Q: The target is the archaeal HTH-type transcriptional regulator LrpA.

Target sequence: MENPKIDQKDREIIGELISNSRQTVGQLARKIGMPPTTIHNRIKKLEHARIIKNYTANINYKKLGRPVMAFIGITVTYNIEGKKIRQMEVAEKVKSLEGVREVTILTGGMDILAKVLAKDIDDLNEIVTEKLRDIDGVDKTQTMIVLTEI

Starting minibinder: SDKVREIIIKEDGDITSIKVKLDSGILIMEIIRKKDKKGNLIAFLIIPDKDLNSPLAVKIVKKVRKLLKSLPEFDASKEELRRAIESN

Structure prediction before any mutation:
Amino acid sequence: MENPKIDQKDREIIGELISNSRQTVGQLARKIGMPPTTIHNRIKKLEHARIIKNYTANINYKKLGRPVMAFIGITVTYNIEGKKIRQMEVAEKVKSLEGVREVTILTGGMDILAKVLAKDIDDLNEIVTEKLRDIDGVDKTQTMIVLTEI
Amino acid sequence: SDKVREIIIKEDGDITSIKVKLDSGILIMEIIRKKDKKGNLIAFLIIPDKDLNSPLAVKIVKKVRKLLKSLPEFDASKEELRRAIESN
Repeated sequence: MENPKIDQKDREIIGELISNSRQTVGQLARKIGMPPTTIHNRIKKLEHARIIKNYTANINYKKLGRPVMAFIGITVTYNIEGKKIRQMEVAEKVKSLEGVREVTILTGGMDILAKVLAKDIDDLNEIVTEKLRDIDGVDKTQTMIVLTEI
Repeated sequence: SDKVREIIIKEDGDITSIKVKLDSGILIMEIIRKKDKKGNLIAFLIIPDKDLNSPLAVKIVKKVRKLLKSLPEFDASKEELRRAIESN
């Protein structure tokens, strides 16, 4: 259910920011048909309501020497030596590893899905076989190396 | 030194399964190629349930990935896959 104070113009602003968040308030004002001060105030409303959580950049990691994209499916064991393992704690430790960009907790056959950007296959192998294994609770992994560059 | 002893390749629909028997163990790879209704191709090279614990296994994965990325729609024949896996 949406916040009851979000109207069609707010949705138009959100759509424009999704497409290009470096647009100026003036550019948005022209496209949407509202005064710049109104656009500014609506954006601040969306930020305060946490509908706009943050601003970030999509990075071409291939050009930064990390051309290998992979998704790693991870299963989490329930107990290690009588200690209950919390999936969120495992996910947070996975997220902290260098090269890991996104971590999601799933239902079904895999418990955690991690998006990894690696320097090469050797680097990817190190993440899977050494760094992930050091995390208590990580049981099995499945590595899905992306071939399609979209 | 580690050597390739056997290569088993099976094709079943959108999935190509590759089992490479090495002196060091077994490397399993799956290549999935799927087109959606609009003809967009989604493709993965998958290493199920195995760690890449052998330098030869890592080298083979590198060569298979390189081969696949060099081909239209990542569509490698069994012969092309064998040659890539067996190459120096």

All structures and outcomes here are computed predictions, not measurements.

What does K69Y do to the binder?

A: Computed binding goes down. K69, in helix 1, only grazes the target's L147, and the tyrosine candidate has no reliable pose to explain the drop. The starting design remains the parent, on which the next candidate is built.

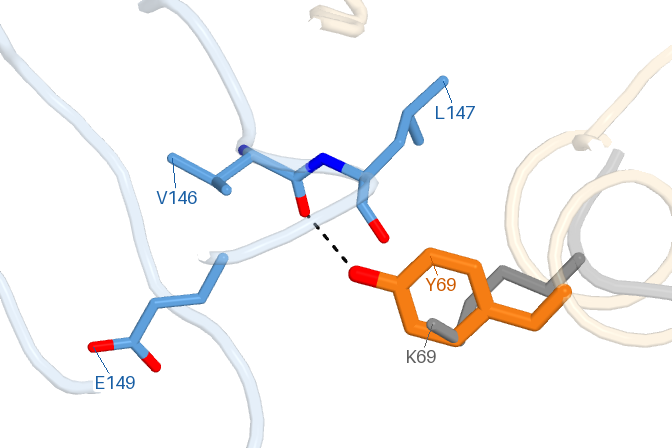
K69Y, with the old side chain gray, the new one orange and target residues V146, L147 and E149 blue. The close-ups each come from a single predicted structure, whose polar contacts are dashed; the text goes by what most predictions agree on, which may be fewer bonds.

Q: What about L45F?

A: The predicted effect is strongly negative. L45, on strand 4, pairs its backbone with the target's I145 and rests against I145 and L147. With phenylalanine the binder cannot be placed confidently, perhaps because the ring is too bulky.

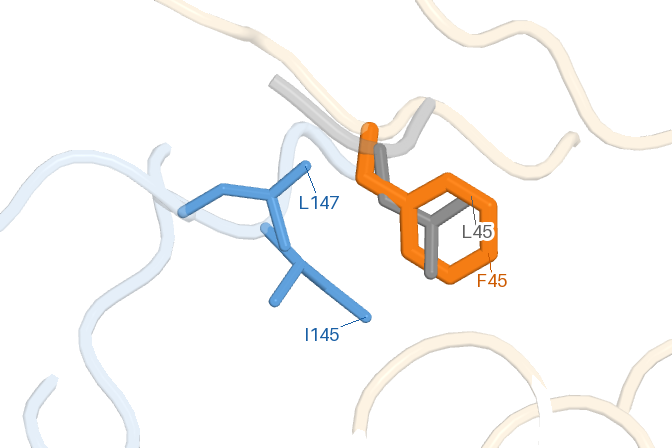
L45F laid onto the parent's pose, beside target I145 and L147.

Q: And I46S?

A: Computed binding goes up sharply, and this becomes the parent. Isoleucine lies against the target's Q142 and M144, whereas serine hydrogen-bonds to Q142, suggesting that a small polar group better suits that amide. Nearby, the binder's F44 gains contact with target M144, and its R65 replaces V61 against target I121.

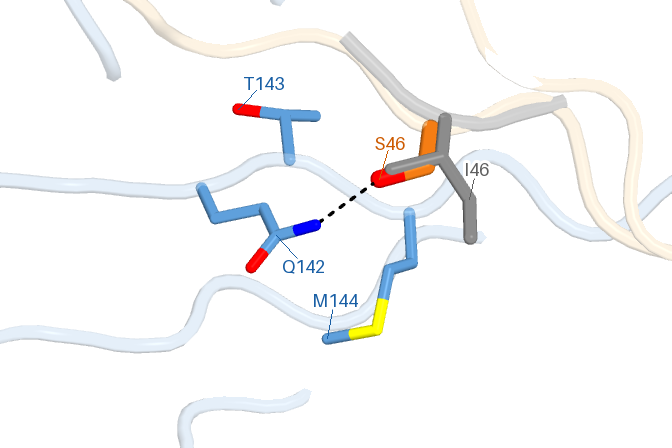
I46S with target Q142, T143 and M144.

Q: How does K69I fare?

A: It lowers computed binding. In this parent K69 forms a salt bridge with the target's E149, which isoleucine cannot make. The binder's A43 also loses a hydrogen bond to target T148, and a new contact between binder N40 and target I150 apparently does not compensate.

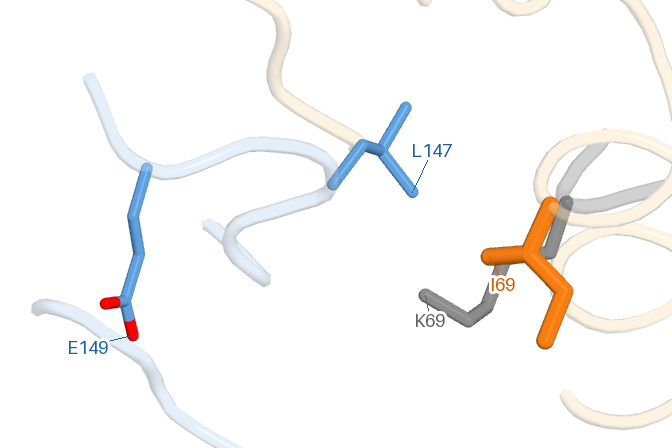
K69I near target L147 and E149.

Q: What happens with I47H?

A: Computed binding falls steeply. I47, on strand 4, pairs its backbone with the target's T143 and leans on I145. Histidine leaves the pose uncertain, and may be too polar for that hydrophobic neighbor.

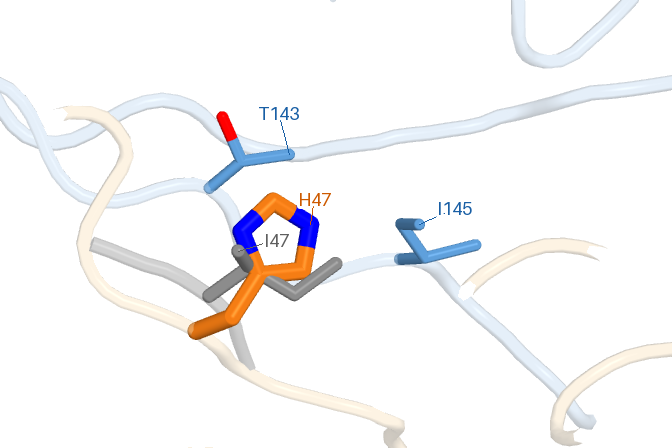
I47H beside target T143 and I145.

Q: What about I47V + K62Q + R65L?

A: Together they have a large negative predicted effect. Valine keeps the backbone pairing but no longer reaches the target's I145. In helix 1, glutamine still meets target I121 but gives up the salt bridge to D122, while leucine touches both I121 and I145. Either loss could matter, and this candidate cannot separate them.

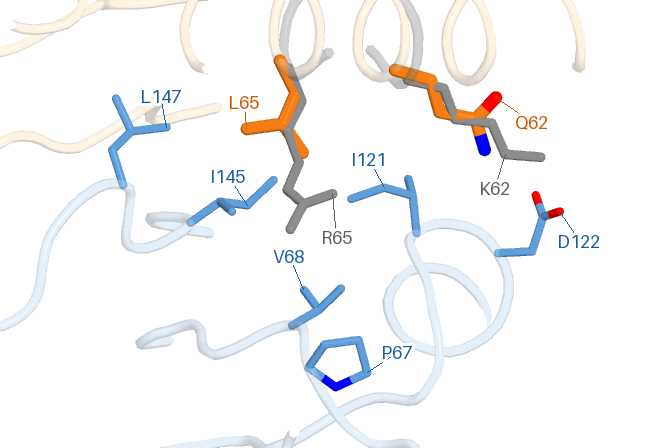
R65L and K62Q among target residues including I121, D122 and I145.

Q: And F74W?

A: Computed binding goes far down. F74 sits in a loop against the target's L147 and T148. Tryptophan yields no dependable pose, possibly because its larger ring does not fit there.

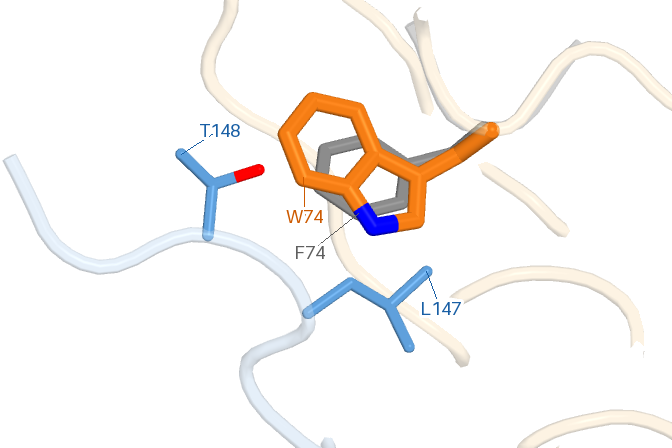
F74W next to target L147 and T148.

Q: What does I47F do?

A: The predicted effect is positive, so it joins I46S in the parent. Phenylalanine keeps the backbone pairing, covers the target's T143 as well as I145, and adds a backbone hydrogen bond to Q142. A larger nonpolar side chain seems to fill this spot better. The binder's S46 and D49 also gain hydrogen bonds to target T143, though its F44 and L52 lose some packing.

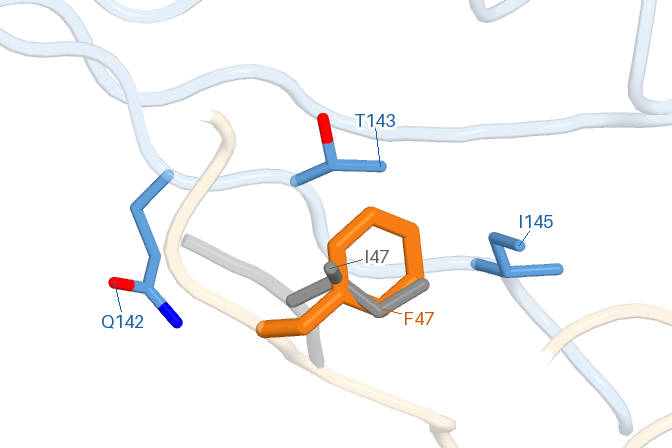
I47F with target Q142, T143 and I145.

Q: How about L45Y?

A: Computed binding drops heavily. Leucine nestles against the target's L147, while tyrosine, like phenylalanine before it, gives no trustworthy pose. Both results suggest little room for an aromatic ring.

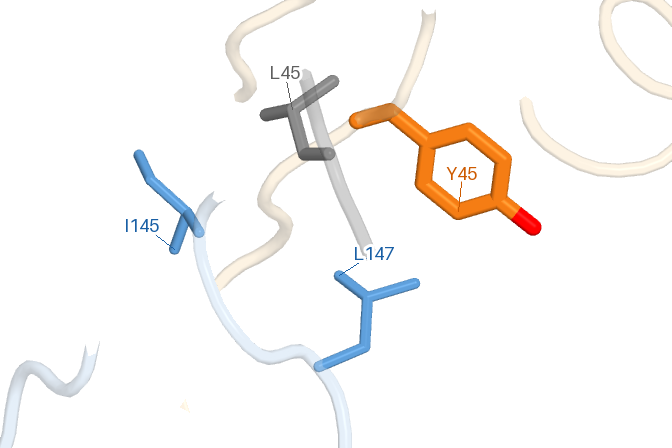
L45Y beside target I145 and L147.

Q: And V61L?

A: Computed binding is essentially unchanged, and the parent stays. Either side chain on helix 1 only brushes the target's I121 and I145, so the extra carbon appears to add little.

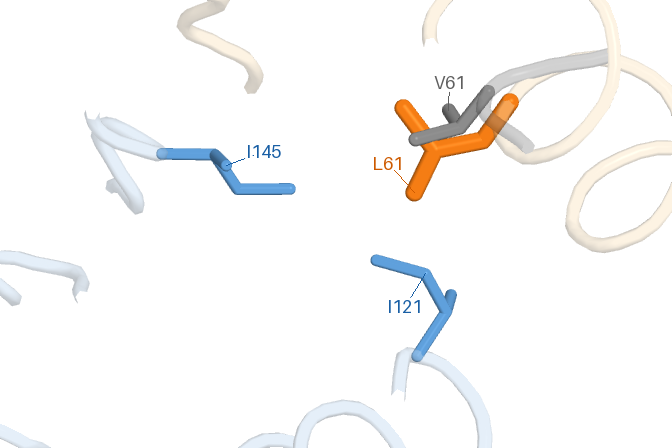
V61L near target I121 and I145.

Q: What comes of F44I?

A: A large fall in computed binding. F44, on strand 4, lies against the target's F71 and V146. Isoleucine makes no lasting contact and the binder shifts, so hydrophobicity alone seems insufficient.

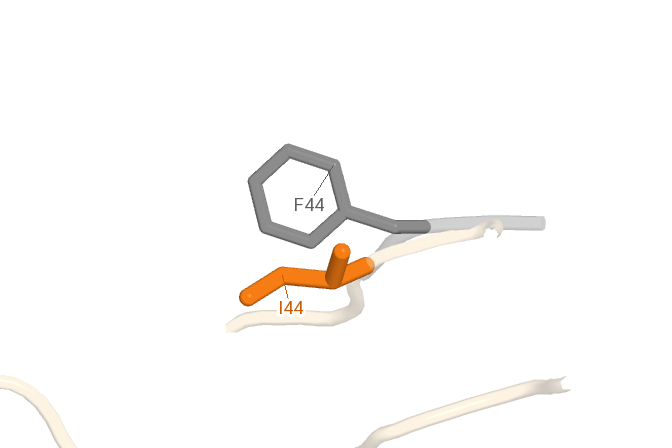
F44I, with the old binder laid onto the new pose.

Q: What about D49K + K50L + V61M?

A: The predicted effect is strongly negative. In the parent, loop residue D49 hydrogen-bonds to the target's T141 and T143, K50 has no stable target contact, and V61 hardly reaches the target. A long lysine might disrupt those bonds, but with combined substitutions and an unresolved pose, the cause stays open.

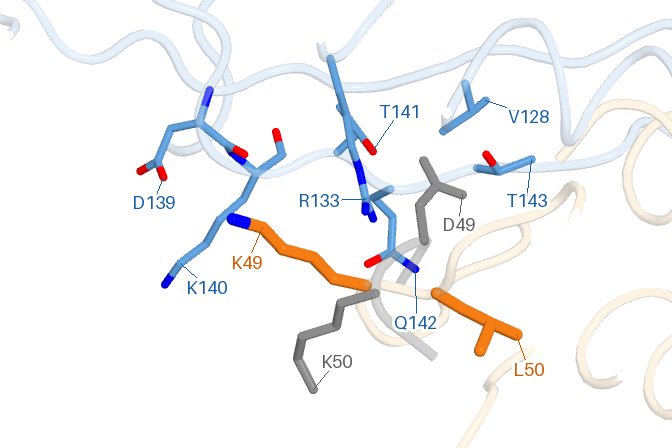
D49K and K50L laid onto the parent's pose, near target residues including R133, T141 and T143.

Q: And F44Q + L45V + F47G?

A: Computed binding plunges, and no reliable pose emerges. The parent's side chains here cover the target's F71, V146, L147, T143 and I145. Making them polar or smaller probably strips away much of that packing, though no single substitution can be blamed.

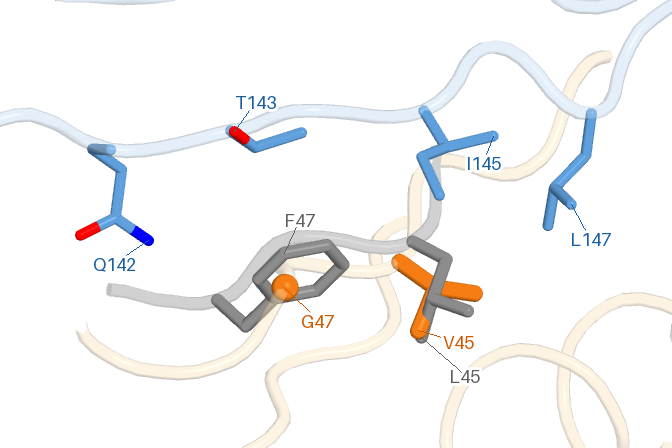
F47G and L45V laid onto the parent's pose, with target Q142, T143, I145 and L147.

Q: How does F44L compare?

A: The predicted effect is about neutral, and the parent keeps F44. Leucine loses the target's F71 but holds on to V146. Isoleucine holds neither, which suggests that side-chain shape and reaching V146 are what count.

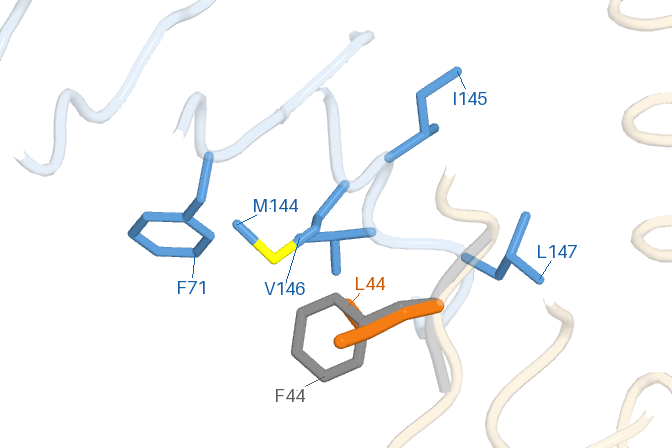
F44L among target residues including F71, M144 and V146.

Q: What does F47V do?

A: It sends computed binding far down. Backbone pairing with the target's T143 survives, but packing against T143 and I145 and the hydrogen bond to Q142 disappear, as does the bond from binder S46 to target T143. Valine is probably too short.

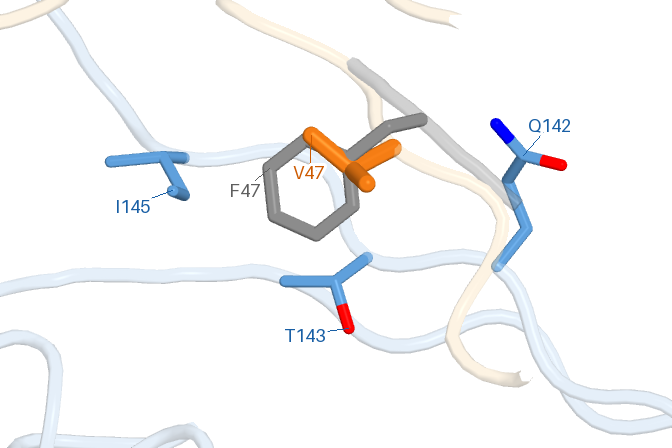
F47V with target Q142, T143 and I145.

Q: And F44K?

A: Computed binding decreases greatly, and the binder's placement becomes uncertain. A charged side chain is presumably a poor partner for the target's nonpolar F71 and V146.

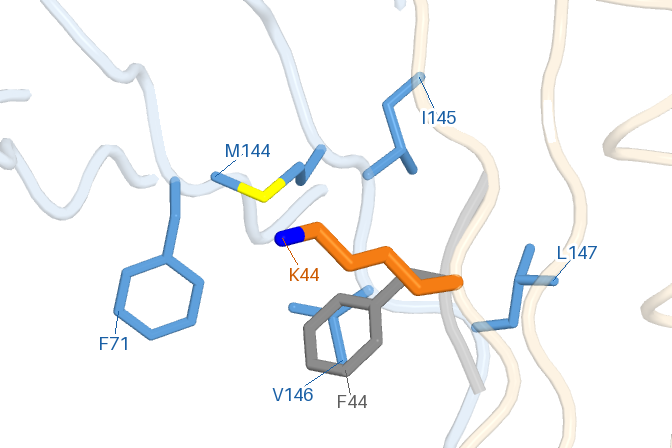
F44K laid onto the parent's pose, near target residues including F71 and V146.

Q: What about P48N + L52S + R65F?

A: The predicted effect is negative. On strand 4, asparagine loosens proline's contact with the target's Q142, and in the loop serine, like leucine, only skims target N125. Phenylalanine extends from target I121 to I145 and L147. Meanwhile the binder's D49 loses a hydrogen bond to target T143 and gains a salt bridge with R133. These mixed changes point to no clear cause.

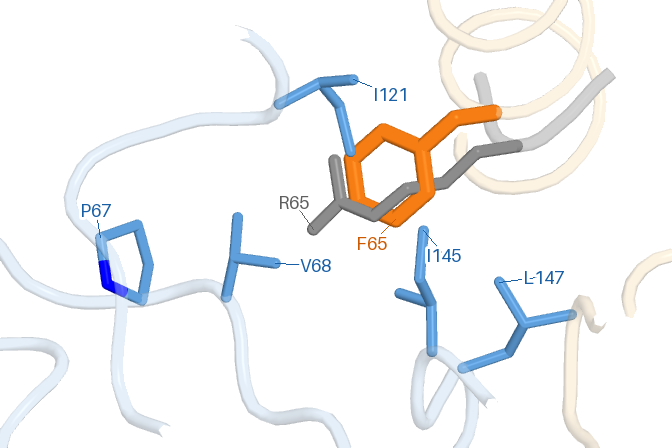
R65F among target residues including I121, I145 and L147.

Q: And I28N + D49S + D75K?

A: Computed binding goes up, and all three are kept. Serine hydrogen-bonds to both the backbones and side chains of the target's T141 and T143, which may suit a small hydroxyl better than a carboxylate. The binder's L52 engages target N125 again, while its S46, P48 and R65 lose contacts. Positions 28, on strand 3, and 75, in a loop, have no persistent target contact before or after, but no candidate isolates any one substitution.

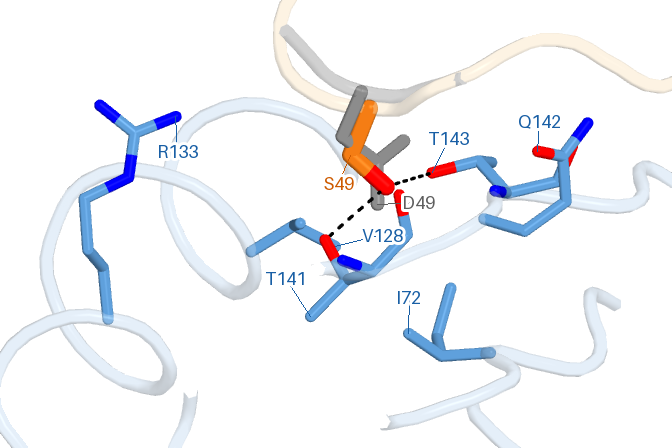
D49S among target residues including V128, T141 and T143.

Q: Which design comes out best overall?

A: The one carrying I28N + I46S + I47F + D49S + D75K. Its computed binding is far above that of the start, and its interface is predicted with confidence.

Final sequence: SDKVREIIIKEDGDITSIKVKLDSGILNMEIIRKKDKKGNLIAFLSFPSKDLNSPLAVKIVKKVRKLLKSLPEFKASKEELRRAIESN

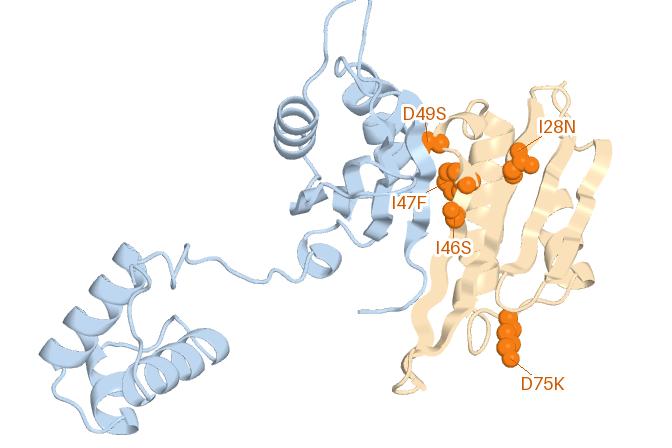
The final complex, with the target pale blue, the binder pale orange and side chains that differ from the start as orange spheres.

Q: What does this target want from a binder?

A: The predictions favor a strand that pairs along the target's T141 to L147, through the backbones of binder positions 43, 45, 47 and 49. Its side chains do best with phenylalanine or leucine at 44 against target V146, leucine at 45 against L147, a small polar serine at 46 for Q142, and phenylalanine at 47 over T143 and I145. A short hydrogen-bonding residue seems to suit 49.

Around that strand, the favored binder keeps L68 and F74 against target L147, L52 against target N125, K62 by target I121 and D122, and lysine at 69.

The predictions argue against aromatic rings at 45, isoleucine or lysine at 44, valine or histidine at 47, tyrosine or isoleucine at 69, and tryptophan at 74.